Q: What chemical problem does this site on Schistocephalus solidus von Willebrand factor A domain-containing protein 5A pose?

A: Its helices and loops set acidic and basic side chains beside a nonpolar stretch, so a binder must accommodate both charge and grease. All structures and outcomes here are computed, not measured.

Q: The target sequence is: MDVAGNEETPKDILVSVAELQNLKGFWKLEAKLAALLDCQLDKLISSKPKKPTELEDAVWATALVVAFLKTKFADRRLEWQLMAKKAQAWLAGRLTAESSVDEVINEAAAVLVATSGPMKQKK

The starting nanobody is: EVQLVESGGGVVQPGGSLRLSCAASGSIRKNSVFAWYRQAPGKQRELVALITSSSRTHSADSVKGRFTISRVNAKDTVYLQMNSLRPEDTALYYCYMFRWLSIDAEQYWGQGTLVTVSS

How are residues identified?

A: Numbering is sequential along each chain, not an antibody scheme. Replaced residues are the binder's, and their partners are the target's. Each variant is compared with the reference, the best design so far.

Q: Ser54 in CDR2 hydrogen-bonds to Glu107, while His58 has no steady partner. Can arginine in place of Ser54, with tyrosine in place of His58, be regarded as beneficial?

A: Yes, it is predicted to be, and this becomes the reference. Arg54 forms a salt bridge with Glu103 and hydrogen bonds to Ser99 and the Lys51 backbone, while Tyr58 rests on Ala114. A long cation plausibly suits this acidic patch, though either replacement could contribute.

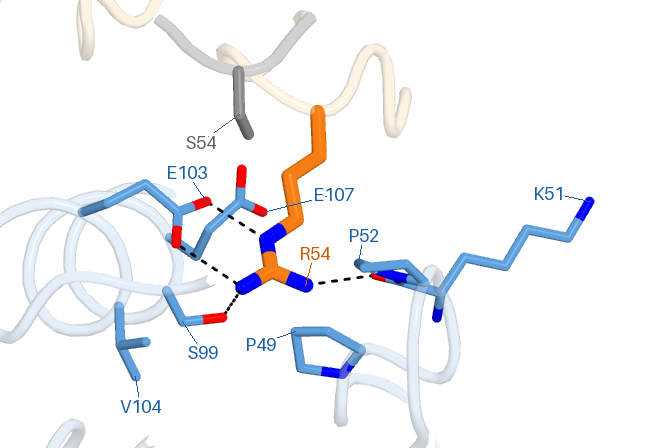
Arginine replaces Ser54 near target Glu103 and Glu107, with the old side chain gray, the new orange and target residues blue. Here and below, any dashes link polar atoms that lie close in one sampled model; the description keeps to bonds found in a majority of the models.

Q: Asn31 in CDR1 touches Glu103, and the backbone of Ser102 in CDR3 bonds to Lys70. Tell me whether isoleucine and glycine in their respective places affect binding.

A: They seem to: predicted binding improves, and both are kept. Ile31 lies against Asp102, Glu103 and Asn106, and Gly102 adds a backbone bond to target Asp102. Broader packing or a more pliable loop may be responsible.

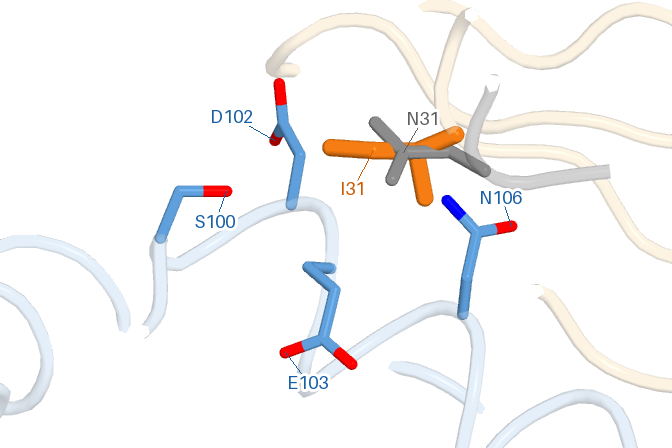
Isoleucine replaces Asn31 near target Asp102, Glu103 and Asn106.

Q: Ser53 grazes Glu103 and Glu107, while Arg54 bonds to both. With aspartate in place of Ser53 and phenylalanine in place of Arg54, do we lose affinity?

A: Yes, predicted affinity falls sharply. Phe54 still touches the glutamates but loses the salt bridge and hydrogen bonds, and Asp53 only brushes Asn106. Removing a cation while adding an anion probably suits this patch poorly.

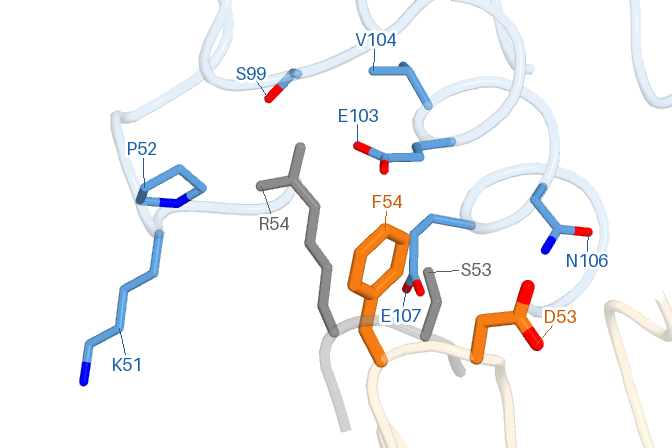
Phenylalanine replaces Arg54 and aspartate replaces Ser53 near target Glu103, Asn106 and Glu107.

Q: Gly102 bonds through its backbone to Lys70 and Asp102. True or false: leucine in its place, with lysine in place of the lightly engaged Ser53, changes binding very little.

A: False; predicted binding deteriorates greatly, and no reliable pose emerges. Either larger side chain might crowd the interface, but no contacts are available to confirm that.

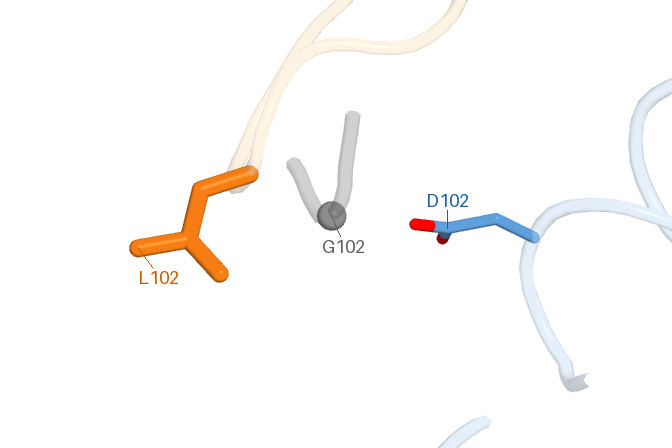
Leucine replaces Gly102 near target Asp102, overlaid on the earlier pose.

Q: Framework-adjacent Leu50 covers Ala110 and Val113, Tyr96 meets Pro118 and bonds to the Met119 backbone, and Asp104 skims Arg77. True or false: phenylalanine, leucine and arginine in their respective places would cost binding.

A: True, the predicted loss is large, and placement is uncertain. Leucine lacks tyrosine's hydrogen-bonding hydroxyl, and arginine could repel Arg77, but the effects cannot be separated.

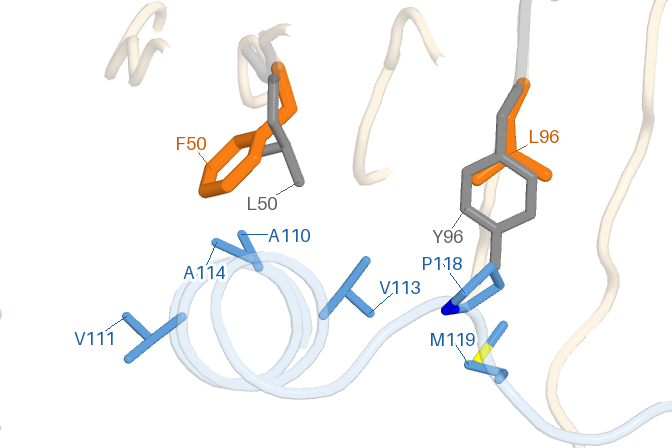
Phenylalanine replaces Leu50 and leucine replaces Tyr96 near target Ala110, Val113 and Pro118, overlaid on the earlier pose.

Q: Arg56 pairs with Glu107, touches Pro49 and bonds to the Ser47 backbone; Tyr58 contacts Ala114. Choose one label for lysine in place of Arg56 with tryptophan in place of Tyr58: beneficial, detrimental or neutral.

A: Detrimental, in the prediction. Trp58 retains Ala114, but Lys56 merely brushes Ser47. Arginine's reach and multiple hydrogen-bond donors may matter beyond its charge.

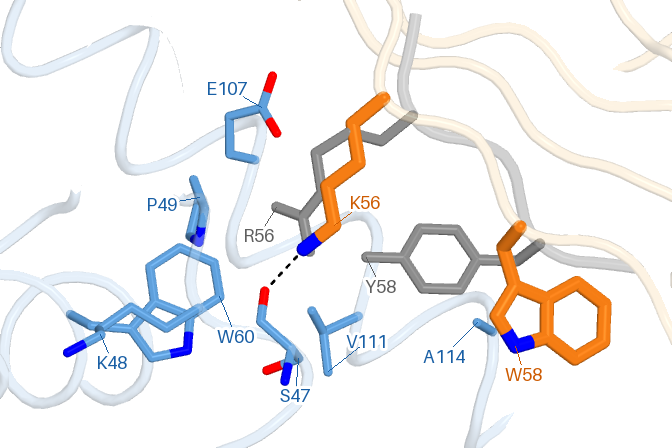
Lysine replaces Arg56 and tryptophan replaces Tyr58 near target Ser47, Glu107 and Ala114.

Q: Thr52 hydrogen-bonds to Glu107, and Leu101 hardly reaches Asp102. Can leucine in place of Thr52, with asparagine in place of Leu101, be regarded as beneficial?

A: No, it is predicted to be highly detrimental, leaving no dependable pose. Losing a hydroxyl beside the glutamate is one possible cause.

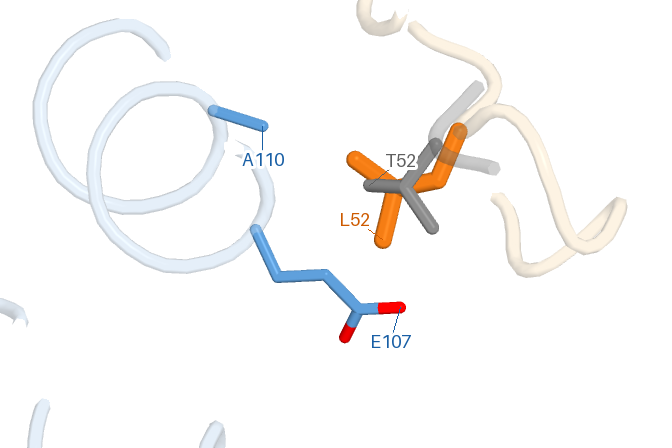
Leucine replaces Thr52 near target Glu107 and Ala110.

Q: Phe98 spans Ala109, Val113 and Met119, while Gly102 makes its two backbone bonds. Tell me whether isoleucine in place of Phe98, with aspartate in place of Gly102, affects binding.

A: It seems to: modelled binding weakens. Ile98 keeps only Met119, and the binder's new aspartate scarcely touches Lys70. The smaller side chain probably underfills the nonpolar patch, and the lost backbone bonds may also matter.

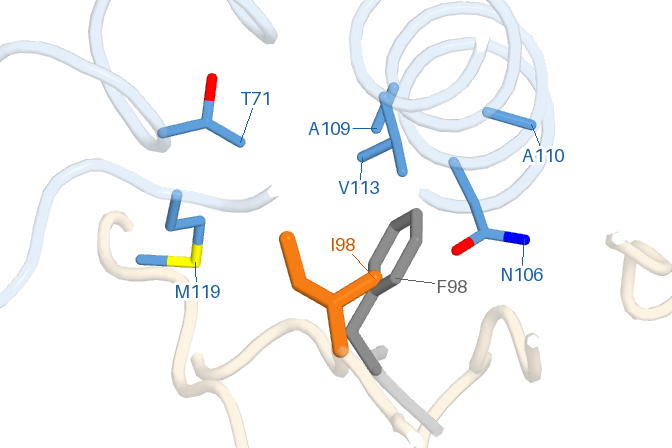
Isoleucine replaces Phe98 near target Ala109, Val113 and Met119.

Q: In CDR3, Ile103 grazes Lys70, Arg77 and Gln88, and Ala105 touches Met119. With leucine in place of Ile103 and methionine in place of Ala105, do we lose affinity?

A: No, we gain predicted affinity and a new reference. Leu103 remains peripheral, Met105 sits against Met119, and the binder's Ser53 gains hydrogen bonds to Glu103 and Glu107. The replaced residues' contacts do not clearly explain the gain.

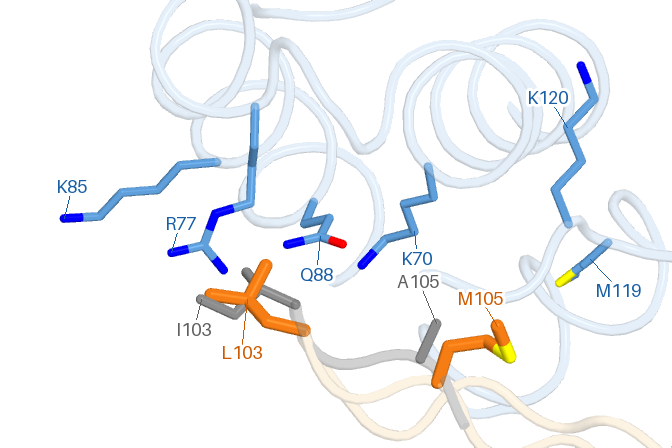
Leucine replaces Ile103 and methionine replaces Ala105 near target Lys70, Arg77 and Met119.

Q: Ser32 lacks a steady partner, Arg99 brushes Asn106, and Trp100 lies against Lys70, Thr71 and Met119, its backbone bonding to Asn106. True or false: glycine, threonine and aspartate in their respective places change binding very little.

A: False; computed binding improves, and all three carry forward. Asp100 keeps the backbone bond and forms a salt bridge with Lys70, while the binder's Lys30 pairs with Asp102. Gly32 and Thr99 only skim Asn106. Better charge matching is a plausible shared effect.

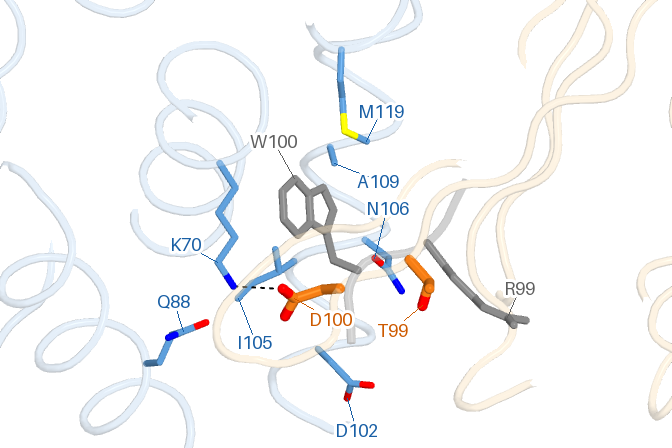
Aspartate replaces Trp100 and threonine replaces Arg99 near target Lys70, Asp102 and Asn106.

Q: Arg54 and Arg56 pair with Glu103 and Glu107, and Met105 now touches Lys70, Ala109 and Met119. True or false: glycine, alanine and phenylalanine in their respective places would cost binding.

A: True, much predicted binding is lost. Phe105 keeps those neighbors and adds Thr71, but both arginine salt bridges vanish, which is the likelier cause.

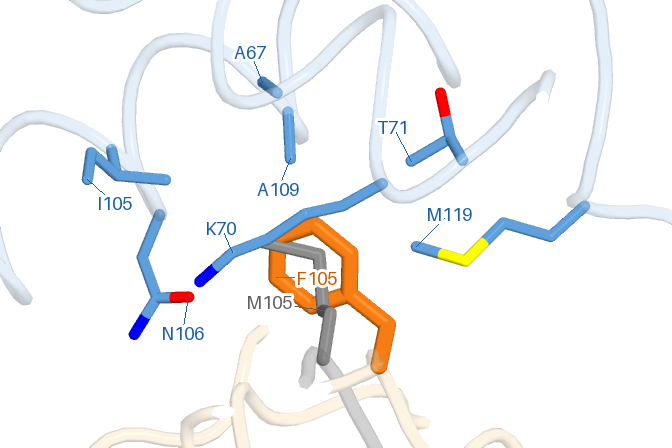
Phenylalanine replaces Met105 near target Lys70, Thr71, Ala109 and Met119.

Q: Phe98 covers Ala109, Ala110, Val113 and Met119, sharing two partners with Met105. Choose one label for valine in place of Phe98 with tyrosine in place of Met105: beneficial, detrimental or neutral.

A: Strongly detrimental, as modelled. Val98 reaches only Met119, and Tyr105 loses Ala109. As with isoleucine, the phenyl ring's coverage appears hard to replace.

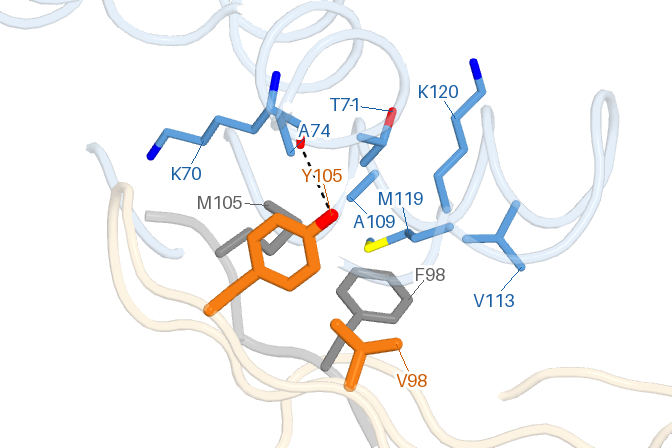
Tyrosine replaces Met105 and valine replaces Phe98 near target Lys70, Ala109, Val113 and Met119.

Q: Arg54 and Arg56 hold the glutamates, and Tyr96 engages Pro118 and Met119. Can glutamate, aspartate and arginine in their respective places be regarded as beneficial?

A: No, predicted binding is far worse, with no trustworthy pose. Acids facing acids would be expected to repel, and losing the tyrosine may compound that.

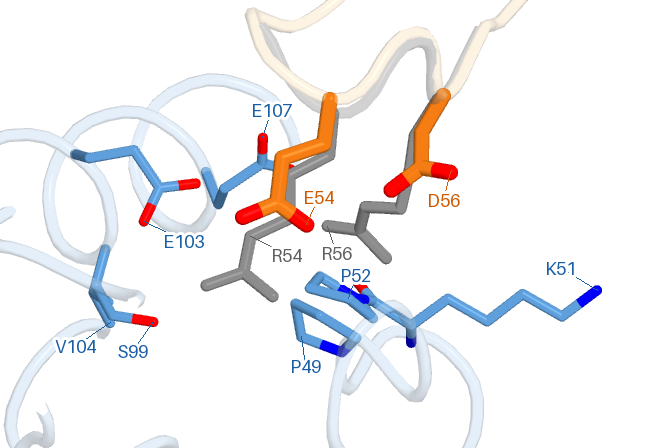
Glutamate replaces Arg54 and aspartate replaces Arg56 near target Glu103 and Glu107, overlaid on the earlier pose.

Q: Leu101 has no steady contact, while Gln107 touches Met119 and bonds to the Lys120 backbone. Tell me whether glutamate in place of each affects binding.

A: It seems to: predicted binding weakens. The binder's Glu101 finds no partner, and its Glu107 keeps Met119 but loses the hydrogen bond, perhaps because glutamate cannot donate one. Tyr96 also loses its bond to Met119.

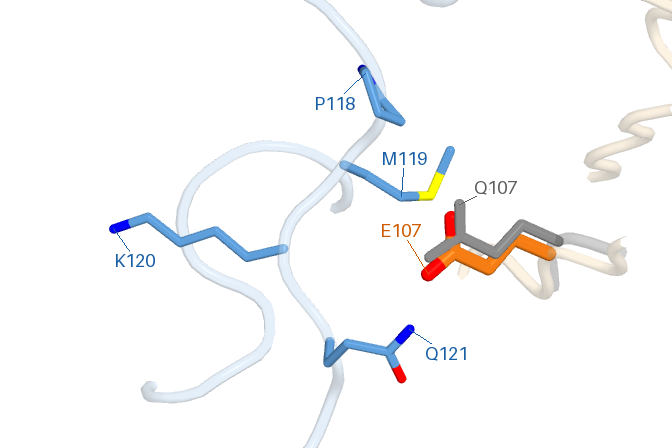
Glutamate replaces Gln107 near target Met119 and Lys120.

Q: Val33 contacts Asn106 and Ala110, and Asp104 now forms salt bridges with Arg77 and Lys122. With isoleucine in place of Val33 and serine in place of Asp104, do we lose affinity?

A: Yes, predicted affinity falls steeply. Ile33 trades Asn106 for Val113, and Ser104 barely reaches Arg77. The missing salt bridges probably matter, though added bulk could too.

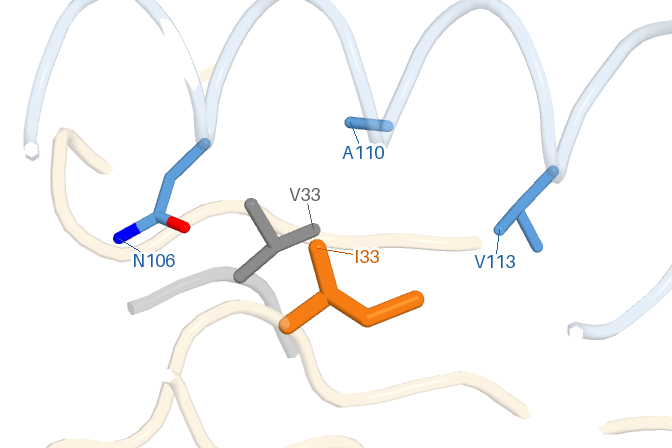
Isoleucine replaces Val33 near target Asn106, Ala110 and Val113.

Q: Which design is best overall?

A: The one carrying Ile31, Gly32, Arg54, Tyr58, Thr99, Asp100, Gly102, Leu103 and Met105. It is predicted to bind far better than the start, with a confidently modelled interface.

Its sequence is: EVQLVESGGGVVQPGGSLRLSCAASGSIRKIGVFAWYRQAPGKQRELVALITSRSRTYSADSVKGRFTISRVNAKDTVYLQMNSLRPEDTALYYCYMFTDLGLDMEQYWGQGTLVTVSS

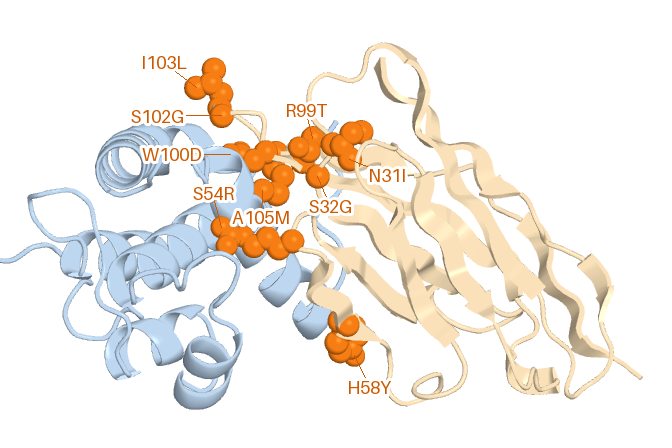
The final complex shows the target in pale blue, the binder in pale orange and changed side chains as orange spheres.

Q: What does this target want from a binder?

A: Since replacements came in groups, individual roles remain inferences. The predictions favor arginines at binder positions 54 and 56 and a hydroxyl at 52, facing target Glu103 and Glu107. They favor aspartates at 100 and 104, facing Lys70, Arg77 and Lys122, with glycine at 102. Phe98 and Met105 cover the nonpolar surface around target Ala109 and Met119, while Tyr96 and Gln107 bond to the adjoining backbone. The predictions discourage acids beside the target's glutamates, smaller side chains at 98, and giving up established salt bridges or hydrogen bonds.